# Side-chain swaps in an antibody against an Hsp20 protein

The target was an Hsp20/alpha crystallin family protein from Halodesulfurarchaeum.

Target sequence: MERNAQVRSDVPVRRYQTESGARIVADLGASVADASVEVLGDVALVVVERADGEDRQFEIDLPTGSLADTFIRNGILTIEVNEA

Starting antibody Fv, with heavy (HC) and light (LC) chains each numbered sequentially: VH: EVQLVQSGAEVKKPGASVKVSCKASGYTVLRRAVHWVRQAPGQGLEWIGGIFKVFDITFYRRKFQGRVTMTADTSTSTVYMELSSLRSEDTAVYYCARAPRDMKNHIYWGQGTLVTVSS VL: DVQVTQSPSSLSASVGDRVTITCRSSESRFEEGLRRTYSWYLHKPGKAPQLLIYETSPRSSGVPDRFSGSGSGTDFTLTISSLQPEDFATYYCQQRRGSLTTFGQGTKVEIK

All structures and binding effects here were computed, and only experiments could confirm them.

## HC F52V and HC M103Y

HC Phe52 rested against target Glu38, Leu45 and Val47, and HC Met103 against target Ala35 and Ile72. Swapping both was predicted to be severely damaging. No reliable pose emerged, so contacts could not explain the loss.

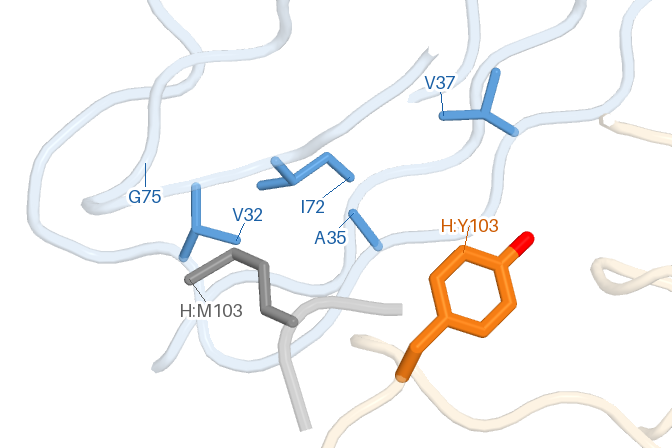
HC M103Y overlaid on the parent pose near target Ala35 and Ile72, with the old side chain gray, the new orange and target residues blue. Here and below, any dashes link polar atoms that lie close in one sampled model; the text goes by what most predictions agree on, which may be fewer bonds.

## HC R31Y and HC F55S

HC Arg31 formed a salt bridge with target Asp55, while HC Phe55 covered target Leu45 to Val47, Gln57 and Glu59. This variant was predicted to be very damaging and could not be placed confidently. Losing both a charge pair and an aromatic surface was a plausible cause.

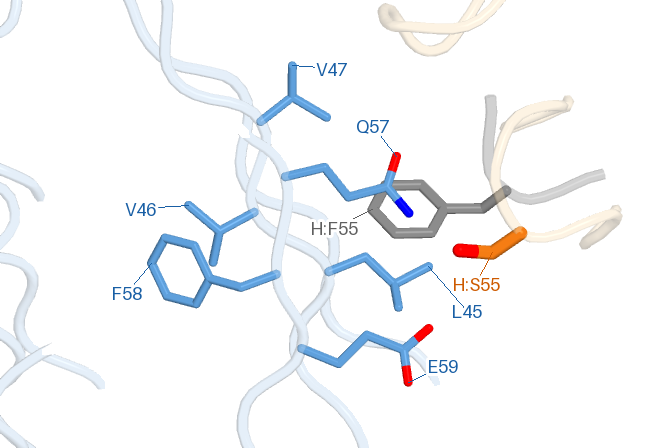
HC F55S beside target Leu45, Val47 and Gln57.

## HC R101T and LC S99Y

HC Arg101 grazed target Ala35, Val37 and Thr70, and LC Ser99 hydrogen-bonded to target Glu38 and the Val39 backbone. The pair was predicted to be damaging. Without a dependable pose, crowding by tyrosine remained a guess.

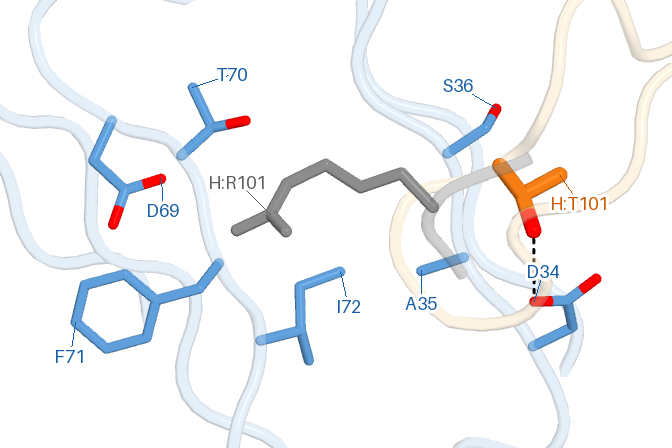
HC R101T near target Asp34, Ala35 and Thr70.

## HC R31Y and HC F59R

HC Arg31 paired with target Asp55, and HC Phe59 lay on target Leu40. Their replacement was predicted to be highly damaging. The pose was uncertain, though a charged arginine probably suited the leucine poorly.

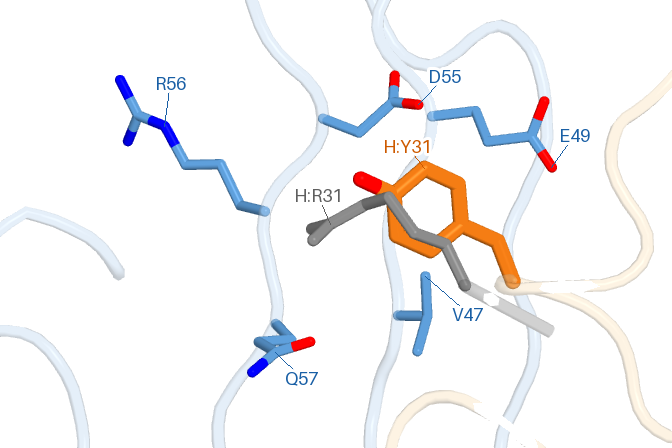
HC R31Y near target Glu49, Asp55 and Gln57.

## HC V54I and HC D102F

HC Val54 touched target Gln57, while HC Asp102 sat near another negative charge, target Asp34. These swaps were predicted to be advantageous, and the variant became the parent sequence.

HC Ile54 still touched Gln57. HC Phe102 nestled against target Ala35, Val37 and Thr70 to Ile72, sharing a backbone hydrogen bond with Ala35. HC Met103 left target Ile72 and bonded through its backbone to Asp34. Trading repulsion for hydrophobic packing likely helped, although neither swap was tested alone.

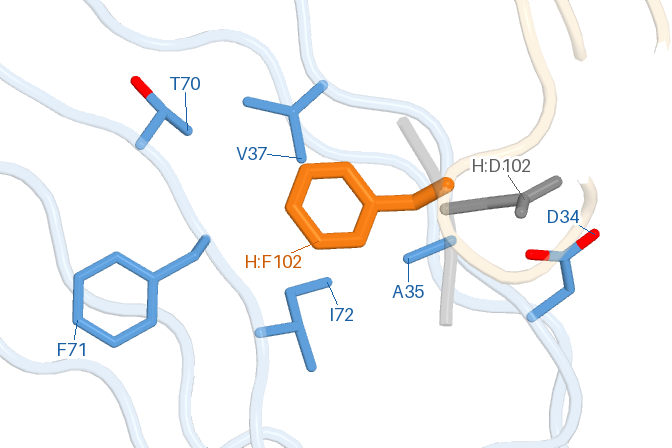
HC D102F among target Asp34, Ala35, Val37 and Ile72.

## HC M103L and LC R36K

HC Met103 contacted target Asp34. LC Arg36 bridged to target Asp69 and leaned on Phe71, near Arg73. The changes were predicted to be damaging. Leucine preserved the methionine's contacts and lysine kept the salt bridge, so lost packing on Phe71 was a possible explanation.

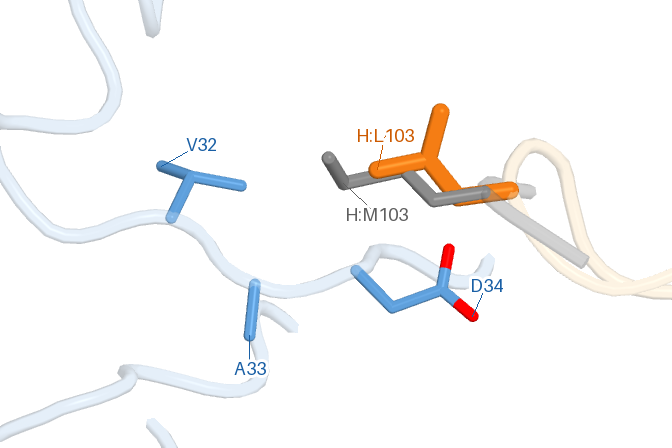
HC M103L beside target Val32, Ala33 and Asp34.

## HC R31Y and LC S99K

HC Arg31 engaged target Asp55, while LC Ser99 bonded to target Glu38 and Val39 and touched Leu40. Together the swaps were predicted to be severely damaging, leaving no trustworthy pose. Every variant containing HC R31Y had fared this way, which cast suspicion on it without isolating it.

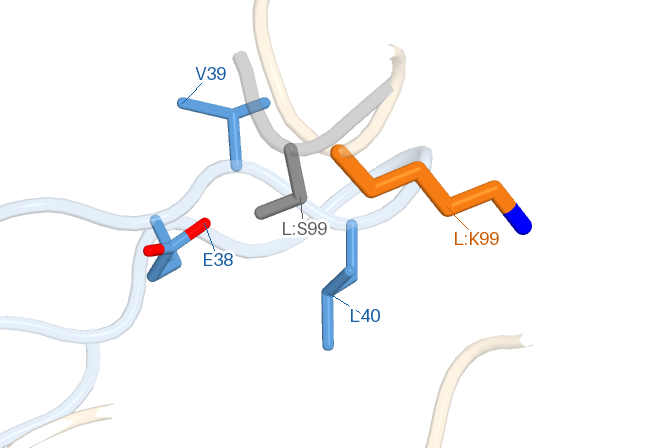
LC S99K beside target Glu38, Val39 and Leu40.

## HC L30S and HC R101S

HC Leu30 had no lasting target contact, and HC Arg101 now formed a salt bridge with target Asp34. Predicted to be advantageous, both serines entered the parent sequence.

HC Ser30 stayed off the interface, while HC Ser101 hydrogen-bonded to target Asp34 and touched Ser36. HC Phe102 reached target Leu77, and HC Arg31 gained target Val47 and the Arg56 backbone. Smaller side chains may have let the loops settle closer.

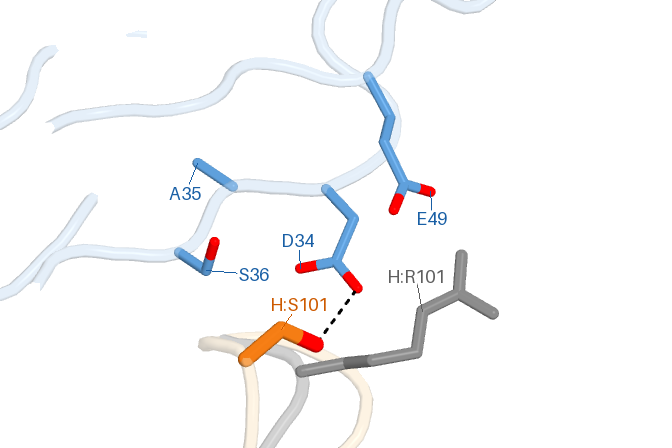
HC R101S near target Asp34, Ser36 and Glu49.

## HC R32Y and HC M103L

HC Arg32 skimmed target Asp34, Ser36 and Glu49, and HC Met103 contacted Asp34. This combination was predicted to be damaging. Tyrosine touched Ser36 and bonded to Glu49, and leucine kept the existing contacts. However, HC Arg31 lost its hydrogen bonds to target Arg56 and Gln57, and HC Ser101 left Ser36, perhaps outweighing the gains.

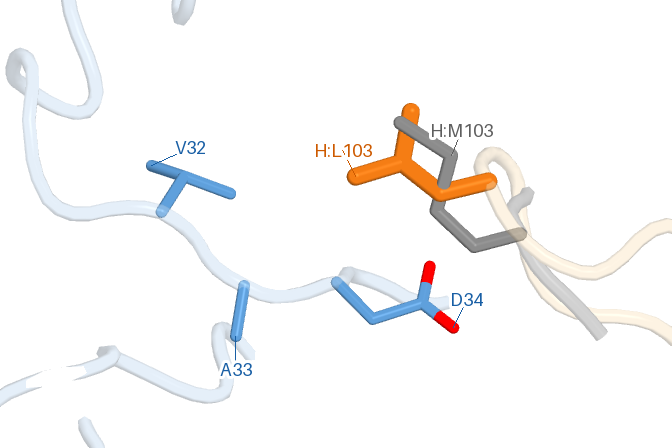
HC M103L next to target Ala33 and Asp34.

## HC I57V and HC S101T

HC Ile57 lay against target Arg3 and Leu45, while HC Ser101 bonded to target Asp34 and touched Ser36. The swaps were predicted to be tolerated, with essentially no change, so the parent sequence stayed. Valine added target Leu40, and threonine kept the Asp34 bond, suggesting that both could do their predecessors' jobs.

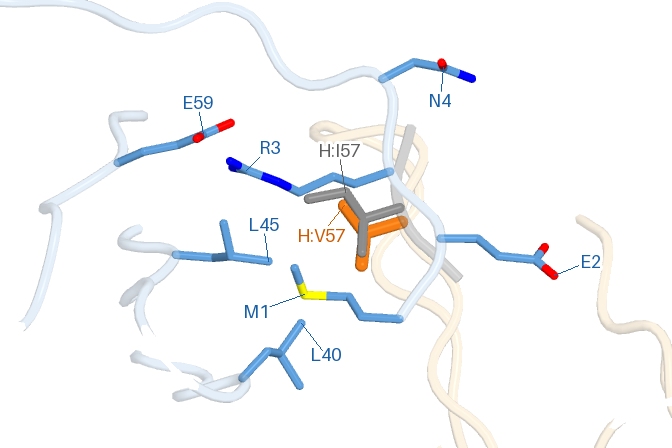
HC I57V among target Arg3, Leu40 and Leu45.

## HC S101R and HC F102N

HC Ser101 bonded to target Asp34, and HC Phe102 filled the patch around target Val37, Ile72 and Leu77. Replacing them was predicted to be damaging. Arginine restored the Asp34 salt bridge, but asparagine retained only the Ala35 backbone bond and Ile72 contact. A small polar group probably covered this hydrophobic patch poorly.

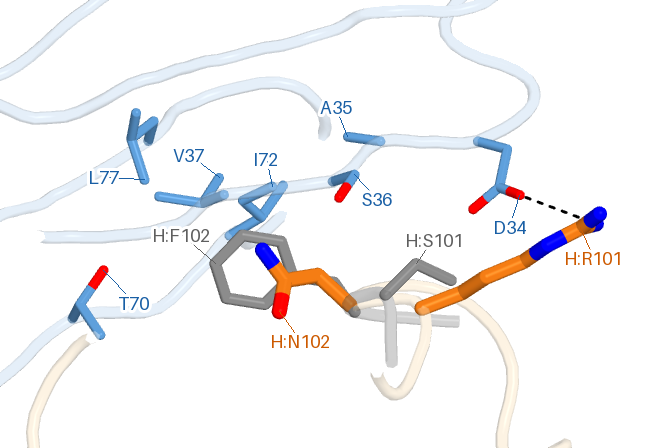
HC S101R and HC F102N near target Asp34, Val37 and Ile72.

## HC S101I and LC G33Q

HC Ser101 offered a hydrogen bond to target Asp34, while LC Gly33 brushed target Ala68 and Asp69. The variant was predicted to be damaging, even though glutamine bonded to target Glu80 and Asn82. Isoleucine lost the Asp34 bond, HC Phe102 left target Leu77, and HC Arg31 shed hydrogen bonds. Those contacts apparently mattered more than the new ones.

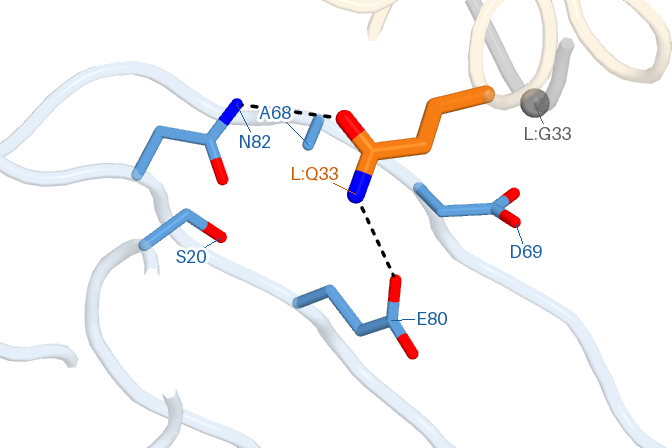
LC G33Q near target Ala68, Glu80 and Asn82.

## HC F102W and LC R29H

HC Phe102 spanned target Ala35 to Val37, Thr70 to Ile72 and Leu77, whereas LC Arg29 scarcely reached target Asn82. These swaps were predicted to be strongly damaging. Histidine made no stable contact. Tryptophan kept the Ala35 backbone bond but packed only along Thr70 to Ile72, suggesting that its ring was too large.

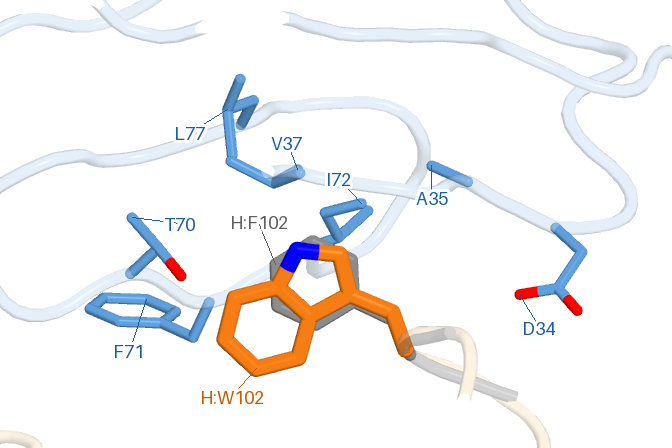
HC F102W among target Val37, Phe71, Ile72 and Leu77.

## HC R31Q and LC S99G

HC Arg31 engaged target Val47 and Asp55 to Gln57, and LC Ser99 held target Glu38 to Leu40. The exchange was predicted to be damaging. Glutamine contacted only Asp55, with a hydrogen bond replacing the salt bridge, and glycine hardly met the target. Either thinned polar network could have been responsible.

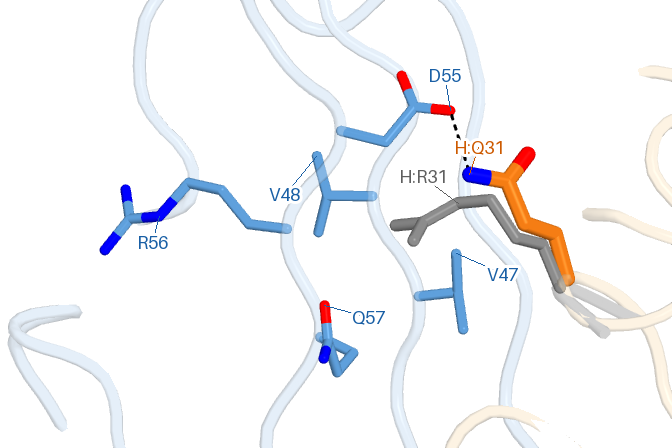
HC R31Q beside target Asp55, Arg56 and Gln57.

## HC F55W and LC G33N

HC Phe55 lay across target Leu45 to Val47 and Gln57 to Glu59, while LC Gly33 grazed target Ala68 and Asp69. This pairing was predicted to be very damaging. Asparagine made only glancing contacts, and tryptophan gained target Val7 but lost Val47. HC Arg31 also lost target Val47, Arg56 and Gln57, so the larger ring may have disturbed its neighbors.

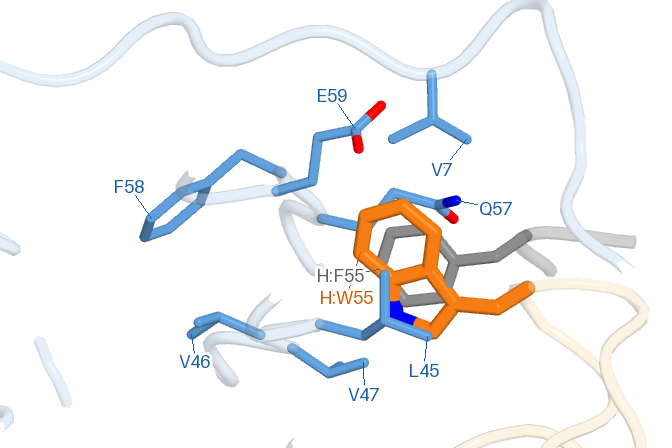
HC F55W near target Val7, Leu45, Val47 and Gln57.

## LC R36P and LC G98Q

LC Arg36 engaged target Asp69 and Phe71, and LC Gly98 lightly touched target Val39 and Leu67. The result was predicted to be damaging. Neither replacement held a steady contact, and LC Ser99 stopped packing against target Glu38. Losing the arginine's salt bridge and packing probably contributed.

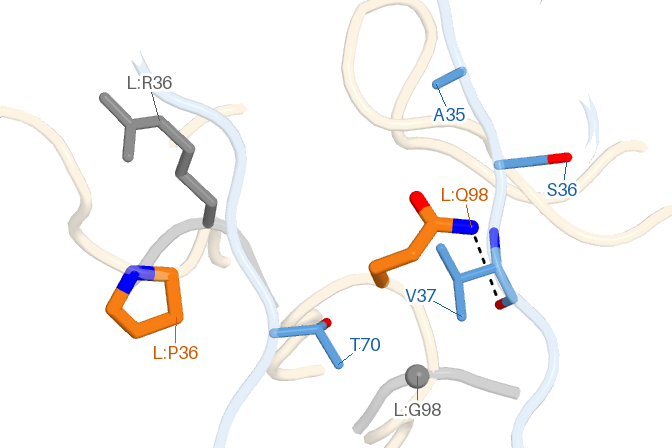
LC R36P and LC G98Q, with the old binder overlaid on the new pose, near target Ala35, Val37 and Thr70.

## HC F52L and LC L34I

HC Phe52 covered target Glu38, Leu45 and Val47, while LC Leu34 just reached target Ala68. The swaps were predicted to be damaging. The pose shifted, HC Leu52 missed Val47, and LC Ile34 made no consistent contact. HC Arg31 gained a salt bridge to target Glu49 but lost other contacts. The phenyl ring may have helped fix the antibody's orientation.

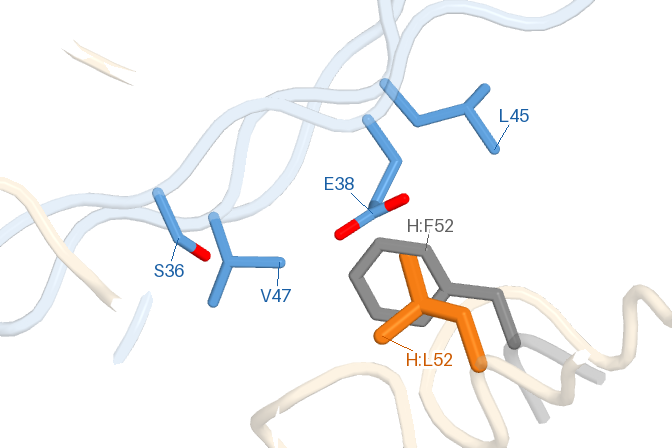
HC F52L beside target Glu38, Leu45 and Val47.

## The design with HC L30S, V54I, R101S and D102F

The best design carried these four swaps. It was predicted to be far better than the start, with moderate confidence in its modelled interface.

Final sequence: VH: EVQLVQSGAEVKKPGASVKVSCKASGYTVSRRAVHWVRQAPGQGLEWIGGIFKIFDITFYRRKFQGRVTMTADTSTSTVYMELSSLRSEDTAVYYCARAPSFMKNHIYWGQGTLVTVSS VL: DVQVTQSPSSLSASVGDRVTITCRSSESRFEEGLRRTYSWYLHKPGKAPQLLIYETSPRSSGVPDRFSGSGSGTDFTLTISSLQPEDFATYYCQQRRGSLTTFGQGTKVEIK

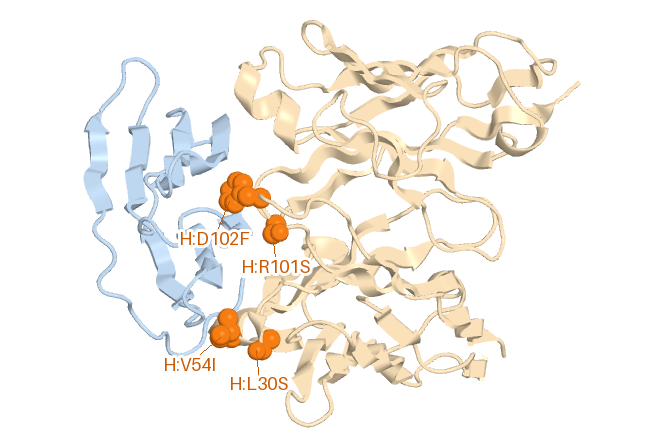
The final complex, with the target pale blue, the binder pale orange and changed side chains as orange spheres.

## What this target wanted from a binder

Because swaps came in pairs, each preference remained an inference. The predictions favored phenylalanine at HC 102, against target Val37, Ile72 and Leu77, beside a small hydroxyl side chain at HC 101 for target Asp34. They also favored phenylalanines at HC 52, 55 and 59 over target Leu40, Leu45 and Val47.

The preferred polar anchors were HC Arg31 at target Asp55, LC Arg36 at target Asp69 and Phe71, and LC Ser99 at target Glu38 and Val39. HC His35 and LC Arg96 also held Glu38 but were never varied.

The predictions argued against shrinking the phenylalanines, making them polar, or placing tryptophan at HC 55 or 102. They also disfavored replacing the polar anchors or gaining new contacts at the expense of established ones.